Scientist: The target is a response regulator receiver protein from Bradyrhizobium.

Target sequence: MLADKSIYVVDDDPSFRRSMKRLLREHGYDTTLFDSAGALLQHEKFDQALCIVLDIDLAGQSGIDLRRQLAASGIAVPVIFVTGNNSEVCRSAAMTSGCAAYLNKPFKPSLLIASVEAVCGRGD

Starting binder sequence: SAIAAARKFRRKAEEAGMYYDKEKDEVTHVPLTDEQMKELKKLLDEVGGAAEAEEYSMSEEESAIFNRLLEENFLMFMALQRIIRESQ

A model of the two together, with the target as the first chain:
């Protein structure tokens, strides 16, 4: 029996993390916030993650590289990428790394919630 | 207050030429200067800080108002993030 689960949010912008926390809580989801790739990689409790909302545009490291490192460590938690980069190269690299969804900023809050619900409601 | 900060961000964004269209649920904008981008980002940080400080003191009515403003500002916030990152 797993304990409390939450949505992991990785973005180096504190305002984005706080806005995501409040938005997700309004829809019934707890969140765990990470300000860097390093912070996420040092985390030990991935069995408590429903999914990871992962900004590709992290300072110092691509979120796609972070996704690959998670996979190499055997972490199978679904990943939803978010990004302001709309290049096809970025999209293809993200899809190849494996993700549940790919959202271009700006995206409607309802689209993110729908993506999270699809992962949680179907991926149990 | 968090509501006042959120309204200030919206007003300053509109003064800089960034608009939220409620009917289309879309953001449009003109090119922003570096100073406008910095000011708007600072204002967004202030909204987040005020919301965190007031998390347990907002009434149900205030929280509903703020949550609506947050959803509208969230689109403008993400548009601003994209503009800033593309300018670099």
């Amino acid at each position: 029996m797993l304990a409390d689960k939450s949505i992991y949010v990785v973005d180096d912008d504190p305002s984005f993390r706080r806005s995501m926390k409040r938005l997700l809580r309004e829809h019934g989801y707890d969140t765990t916030l990470f300000d860097s790739a390093g912070a996420l990689l040092q985390h030990e409790k991935f069995d408590q993650a429903l999914c990871i909302v992962l900004d590709i545009d992290l300072a110092g490291q691509s979120g796609i590289d972070l996704r690959r490192q998670l996979a190499a460590s055997g972490i199978a938690v679904p990943v939803i990428f978010v990004t302001g980069n709309n290049s096809e190269v970025c999209r293809s690299a993200a899809m190849t790394s494996g993700c549940a969804a790919y959202l271009n900023k700006p995206f409607k809050p309802s689209l993110l919630i729908a993506s999270v619900e699809a992962v949680c409601g179907r991926g149990d | 207050s968090a509501i006042a900060a959120a309204r200030k961000f919206r007003r300053k964004a509109e003064e800089a030429g960034m608009y939220y269209d409620k009917e289309k649920d879309e953001v449009t904008h003109v090119p922003l200067t570096d100073e406008q981008m910095k000011e708007l980002k600072k204002l967004l940080d202030e909204v987040g800080g005020a919301a965190e400080a007031e998390e347990y003191s907002m009434s149900e009515e205030e929280s509903a108002i703020f949550n609506r403003l947050l959803e509208e500002n969230f689109l403008m916030f993400m548009a601003l993030q994209r503009i800033i990152r593309e300018s670099q």

All structures and binding outcomes here are computed, not measured.

The first step is Asn67Ser + Arg82Thr + Arg85Ala, in the binder's third helix. What happens?

Colleague: Predicted affinity decreases. Asn67 hydrogen-bonds to target Arg22 and Glu26, Arg82 to the target backbone, and Arg85 forms salt bridges with target Asp12, Asp55 and Asp57. Shorter side chains probably cannot reach these partners, though the variant has no reliable pose. The starting design remains the running best.

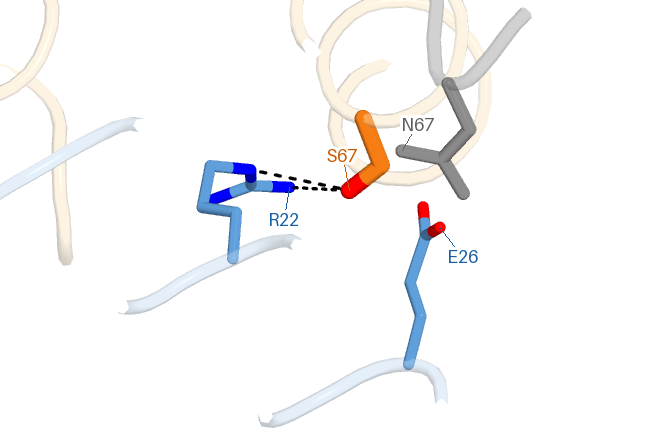
Asn67Ser beside target Arg22 and Glu26, with the old side chain gray, the new one orange and target residues blue. These views use one predicted model apiece and draw its polar contacts as dashes; a bond that most other predictions lack is treated as absent in the text.

Scientist: What about Leu70Phe + Phe74His + Arg82Lys?

Colleague: Again predicted affinity decreases, and the placement is uncertain. Binder Phe74 sits among target Phe16, Met20, Leu23 and Phe107, a hydrophobic patch that may suit polar histidine poorly. The other substitutions could also contribute.

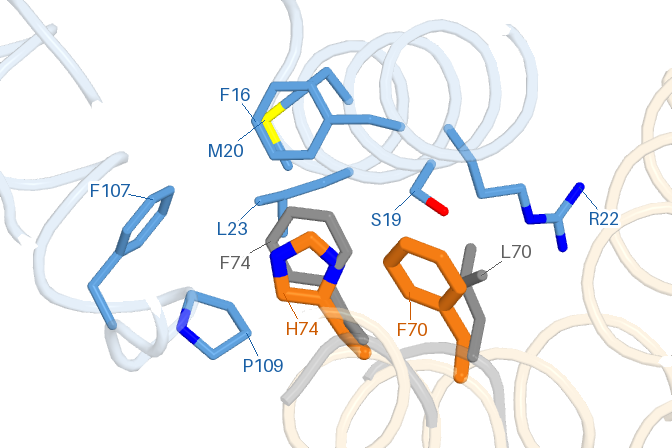
Phe74His and Leu70Phe with target Phe16, Met20, Arg22, Leu23 and Phe107.

Scientist: And Gly49Asp, in the second helix?

Colleague: Predicted affinity is about the same, so it is not kept. Glycine only grazes target Arg18, whereas aspartate forms a salt bridge with it. However, binder Gln81 loses its hydrogen bond to target Lys105, perhaps offsetting the gain.

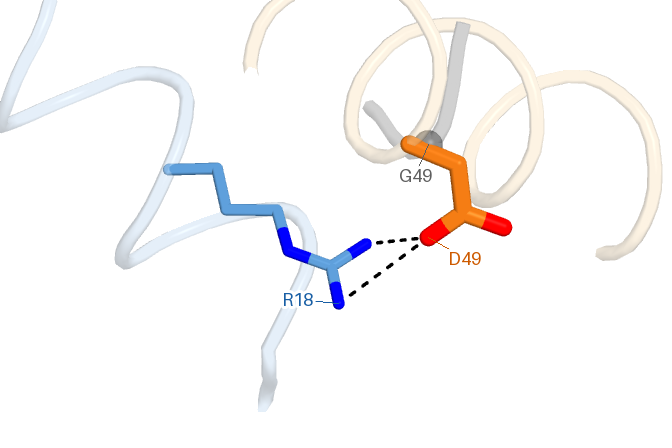
Gly49Asp beside target Arg18.

Scientist: What does Phe74Val do?

Colleague: It decreases predicted affinity. The new contacts are uncertain, but valine is hydrophobic and much smaller, suggesting that the target patch around Phe16 and Leu23 needs the ring's size and reach.

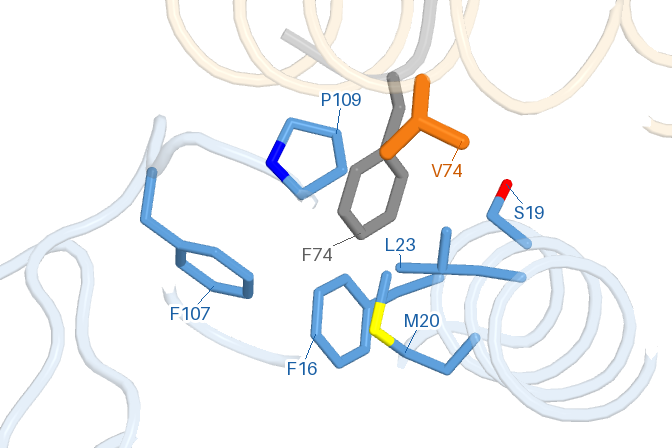
Phe74Val with target Phe16, Met20, Leu23 and Phe107.

Scientist: How does Lys41Leu fare?

Colleague: Predicted affinity decreases, with no dependable model of the complex. This second-helix lysine pairs with Asp13 in a target loop. Leucine cannot make that salt bridge, a plausible cost in this design.

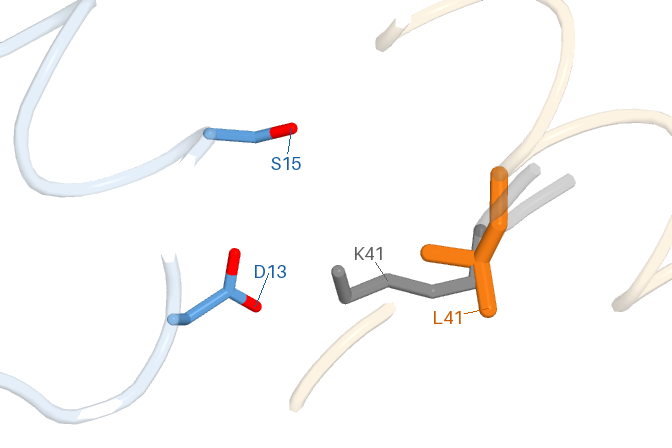
Lys41Leu near target Asp13 and Ser15.

Scientist: Next is Ser63Glu + Phe77Ile + Arg85Lys.

Colleague: Predicted affinity holds roughly level, and the running best stands. Glu63 turns a hydrogen bond with target Arg22 into a salt bridge. Ile77 gives up packing against target Asp13, Ser15 and Phe16, while Lys85 trades arginine's salt bridges for a hydrogen bond to the backbone of target Asp57. Gains and losses may cancel.

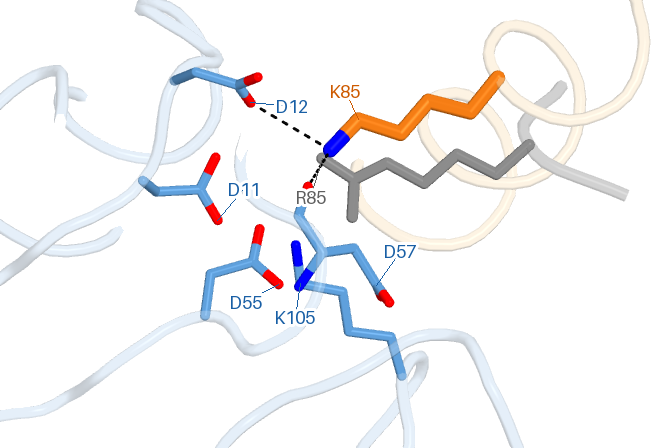
Arg85Lys with target Asp12, Asp55, Asp57 and Lys105.

Scientist: And Ser63Arg?

Colleague: That decreases predicted affinity. Serine hydrogen-bonds to target Arg22, so arginine here probably brings positive charges together. Without a trustworthy pose, that repulsion remains an inference.

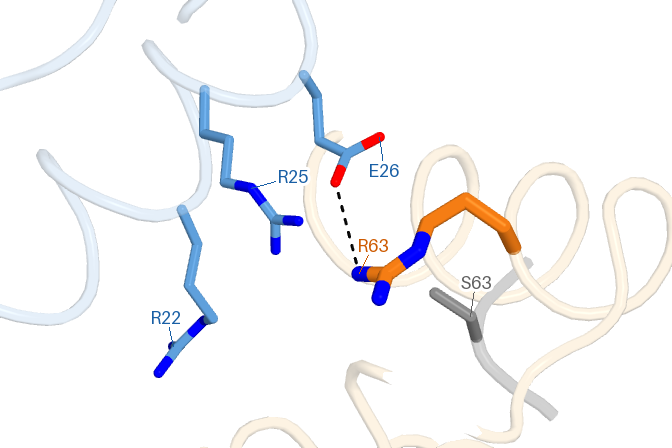
Ser63Arg near target Arg22, Arg25 and Glu26.

Scientist: What comes of Glu52Arg + Phe66Tyr?

Colleague: A decrease in predicted affinity. Binder Glu52 pairs with target Arg18, and reversing its charge could turn attraction into repulsion. Tyrosine adds a hydroxyl to the ring lying against target Arg22. Their effects cannot be separated, and neither new side chain is reliably placed.

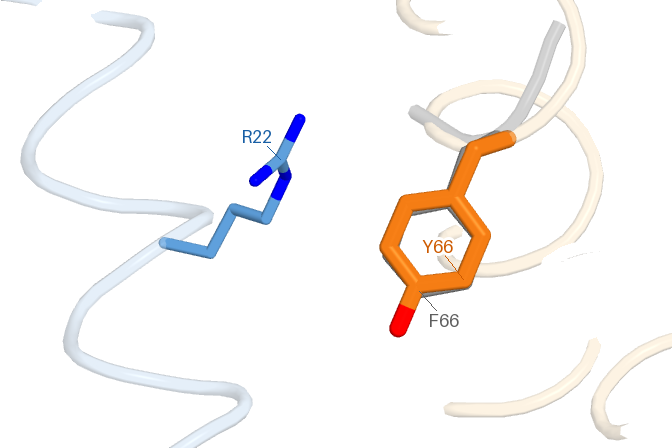
Phe66Tyr beside target Arg22, with the variant laid onto the earlier design's pose.

Scientist: How about Asp45Tyr + Gly49Gln + Gln81His?

Colleague: Predicted affinity decreases here too, and the docking is unclear. Replacing Asp45 removes a like charge near target Asp13 but risks its hydrogen bond to target Ser15. Gln49 adds bulk near target Arg18, and histidine may not reproduce Gln81's bonds to target Asp13 and Lys105.

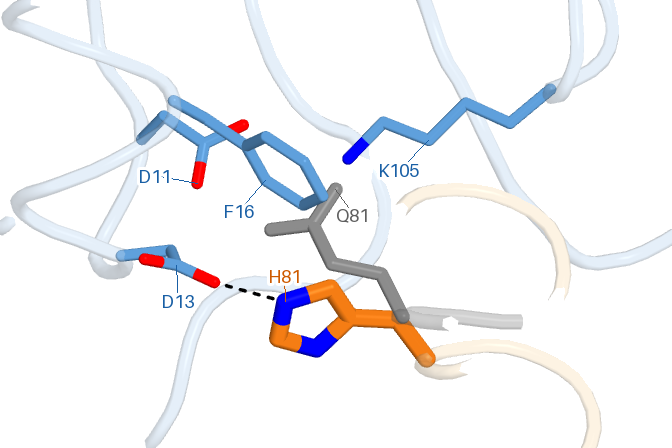
Gln81His with target Asp11, Asp13, Phe16 and Lys105.

Scientist: And Asp45Trp + Met78Phe?

Colleague: The pair decreases predicted affinity and leaves the binding geometry unresolved. Flexible Met78 fits against target Phe16 and the loop from Lys105 to Phe107. A rigid ring may fit less well, or tryptophan may crowd target Ser15.

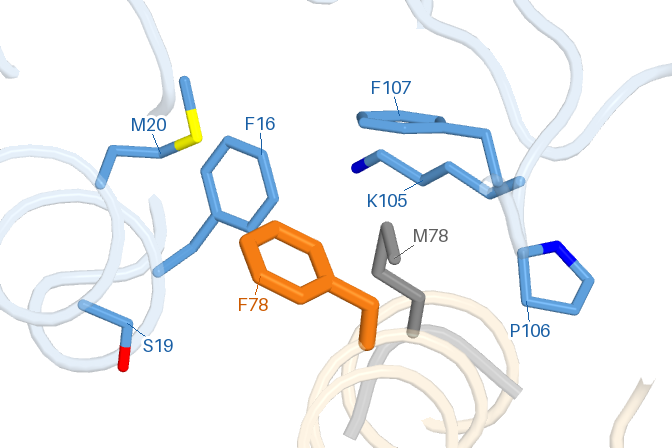
Met78Phe near target Phe16, Pro106 and Phe107, overlaid on the earlier design's pose.

Scientist: What happens with Ala79Val + Arg82Trp?

Colleague: Predicted affinity hardly moves, so neither is carried forward. Valine makes fuller contact with target Pro106. Tryptophan replaces hydrogen bonds to the target backbone with packing against target Gly84 and Asn85, and binder Arg85 shifts a salt bridge from target Asp57 to Asp11. It looks like an even exchange.

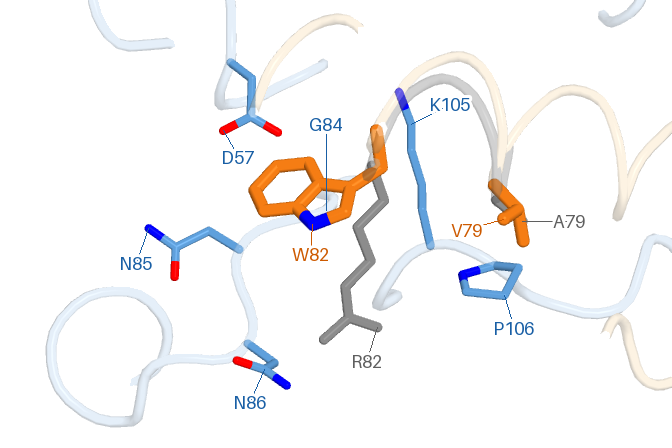
Arg82Trp and Ala79Val with target Gly84, Asn85, Lys105 and Pro106.

Scientist: Then Gln81His + Arg85Tyr?

Colleague: Predicted affinity decreases, and no clear pose emerges. Tyrosine lacks the positive charge that suits the target's aspartate cluster, while histidine may disturb the hydrogen bonds to target Asp13 and Lys105. Either could be responsible.

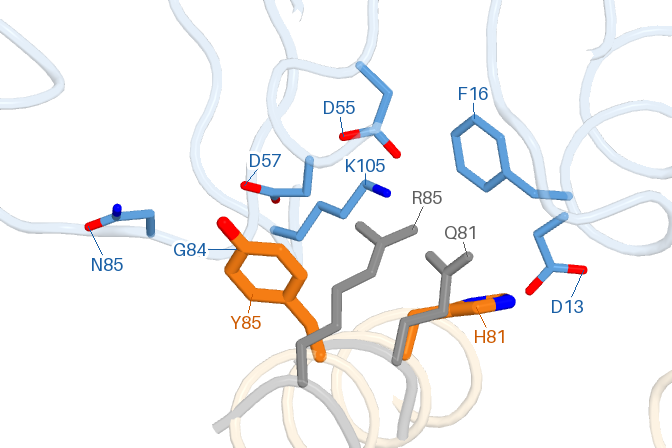
Arg85Tyr and Gln81His near target Asp13, Asp55, Asp57 and Lys105, overlaid on the earlier design's pose.

Scientist: What about Asp25Tyr + Asp45Gln + Phe66Gln?

Colleague: Together they decrease predicted affinity. Asp25, on a binder strand, rests against target Lys108, Asp45 bonds to target Ser15, and Phe66 lies along target Arg22. Losing that flat ring could matter, but the new contacts are too uncertain to explain the result.

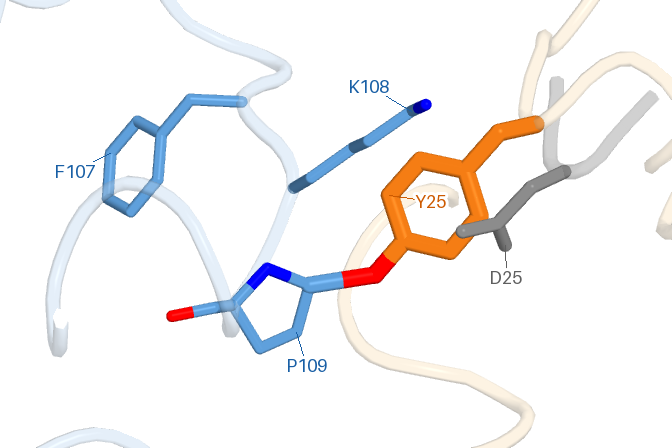
Asp25Tyr beside target Phe107, Lys108 and Pro109.

Scientist: How does Gly49Asp + Leu70Phe fare?

Colleague: Predicted affinity increases, making this the running best. Asp49 again pairs with target Arg18. Phe70 keeps leucine's contacts with target Ser19 and Arg22 and also reaches Leu23, although binder Ser63 and Phe74 lose contact with target Arg22 and Pro109, respectively. Since Gly49Asp alone changes little, the larger hydrophobic side chain seems to make the difference, at least alongside Asp49.

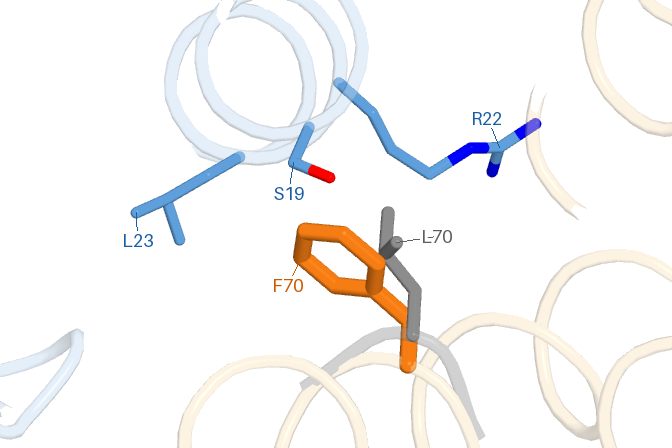
Leu70Phe with target Ser19, Arg22 and Leu23.

Scientist: From there, what does Phe66Trp + Met78Phe do?

Colleague: Predicted affinity decreases sharply, with no credible pose. Both substitutions enlarge side chains already in contact, Phe66 with target Arg22 and Met78 with target Phe16 and the Pro106 loop. Crowding is plausible, though Met78Phe again comes with a companion and cannot take sole blame.

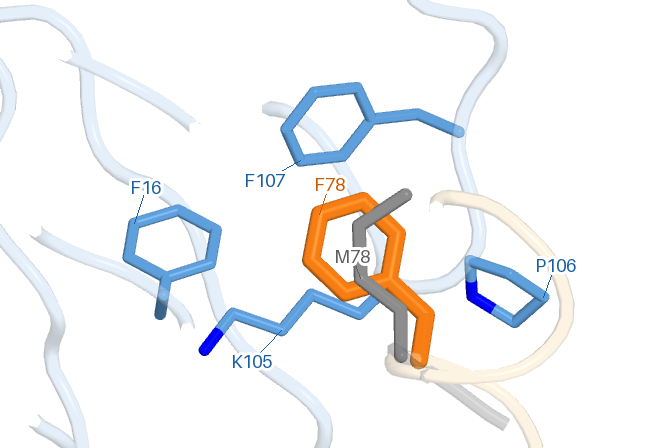
Met78Phe with target Phe16, Lys105, Pro106 and Phe107.

Scientist: And Gly48Ile, in the second helix?

Colleague: It increases predicted affinity greatly and joins the running best. Glycine scarcely reaches target Arg18, whereas isoleucine packs against both Ser15 and Arg18, probably filling a gap and perhaps steadying the binder helix. Elsewhere, binder Glu71 and Phe74 gain packing against target Leu23, and binder Asp45 no longer sits close to target Asp13. The likely costs include binder Asn67 losing its hydrogen bond to target Glu26.

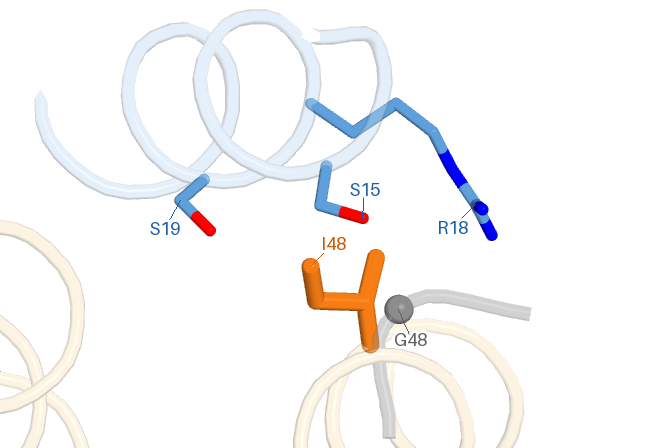
Gly48Ile beside target Ser15, Arg18 and Ser19.

Scientist: Next is Leu44Trp + Ser63Glu + Ala79Val.

Colleague: Predicted affinity increases by a large margin, and all three are kept. Leu44 only brushes the target, but tryptophan's ring NH can donate a hydrogen bond, here to target Ser19. Glu63 forms a salt bridge with target Arg25, and Val79 packs against target Pro106, both from positions without steady contact in the preceding design. The gain comes despite losing binder Lys41's salt bridge, and no substitution can be credited alone.

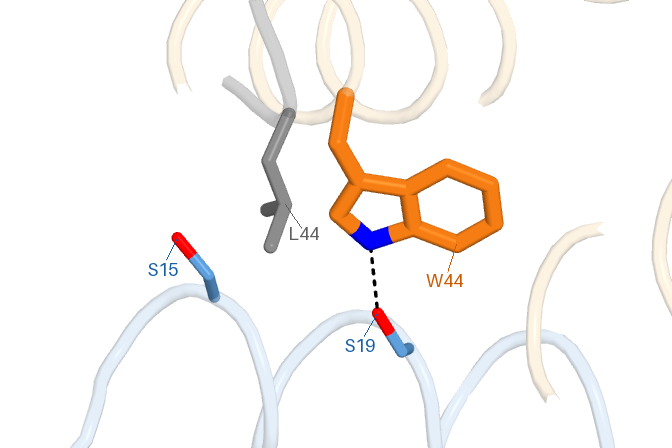
Leu44Trp near target Ser15 and Ser19.

Scientist: What about Trp44Tyr + Glu52Gln + Met78Tyr?

Colleague: There is a large decrease in predicted affinity, so these are dropped. Tyr44 keeps the bond to target Ser19, but Gln52 reduces the salt bridge with target Arg18 to a hydrogen bond. Tyr78 retains target Pro106 while losing Phe16, Phe107 and Pro109. Weaker charge pairing and lost hydrophobic packing are both likely causes.

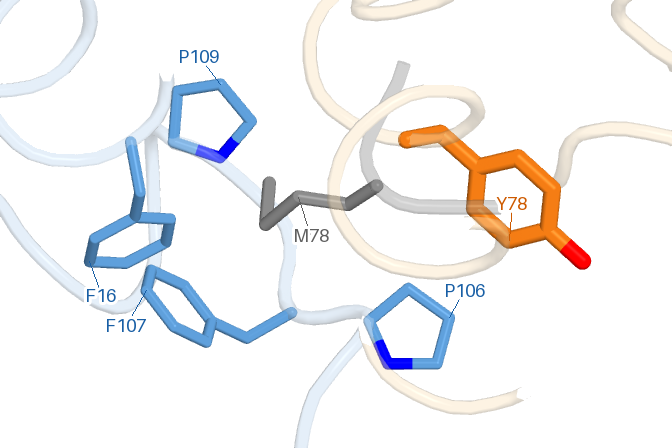
Met78Tyr with target Phe16, Pro106, Phe107 and Pro109.

Scientist: And Glu71Asn, in the third helix?

Colleague: Predicted affinity is essentially unchanged, and Glu71 stays. Asparagine replaces a like-charge approach to target Glu26 with a hydrogen bond, but gives up packing against target Leu23 and a hydrogen bond to target His27. These appear to balance.

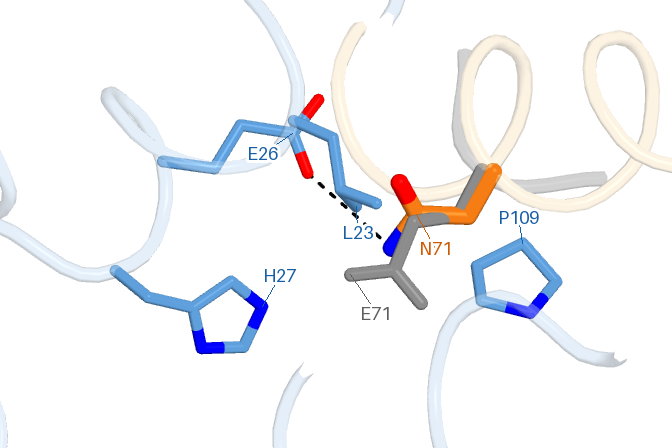
Glu71Asn near target Leu23, Glu26 and His27.

Scientist: Which design is best overall?

Colleague: The one carrying Leu44Trp + Gly48Ile + Gly49Asp + Ser63Glu + Leu70Phe + Ala79Val. Its predicted affinity is far above that of the start, and its interface is modelled with confidence.

Final sequence: SAIAAARKFRRKAEEAGMYYDKEKDEVTHVPLTDEQMKELKKLWDEVIDAAEAEEYSMSEEEEAIFNRLFEENFLMFMVLQRIIRESQ

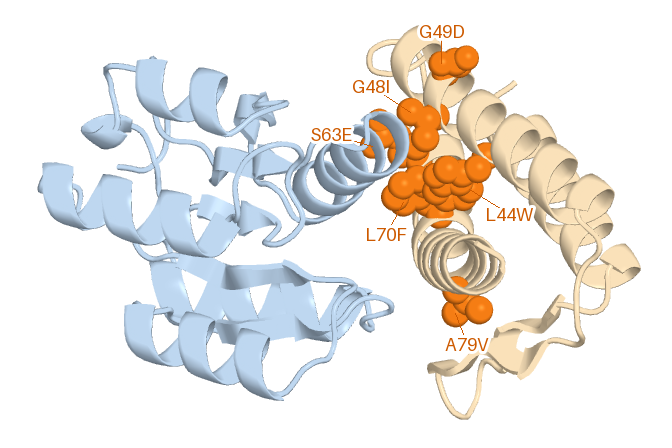
The whole final complex, with the target pale blue, the binder pale orange and side chains that differ from the start as orange spheres.

Scientist: So what does this target want from a binder?

Colleague: The predictions favor a hydrophobic center on the binder's third helix. That means large rings at Phe70 and Phe74 against the target helix around Ser19 and Leu23, flexible Met78 between target Phe16 and the Pro106 loop, and Val79 beside that proline. On the second helix, they favor Ile48 against target Arg18 and Ser19, with Trp44 offering a hydrogen bond.

Around this center, they favor acidic side chains facing the target's arginines: binder Asp49 and Glu52 at Arg18, and binder Glu55 and Glu63 at Arg25. An added salt bridge alone does not guarantee a predicted gain, as Gly49Asp shows.

The clearest things to avoid are valine at binder position 74, arginine at 63 and, in the starting design, leucine at 41. Aromatic replacements for Met78 and loss of Glu52's negative charge also accompany lower predicted affinity, though that evidence comes only from combined substitutions.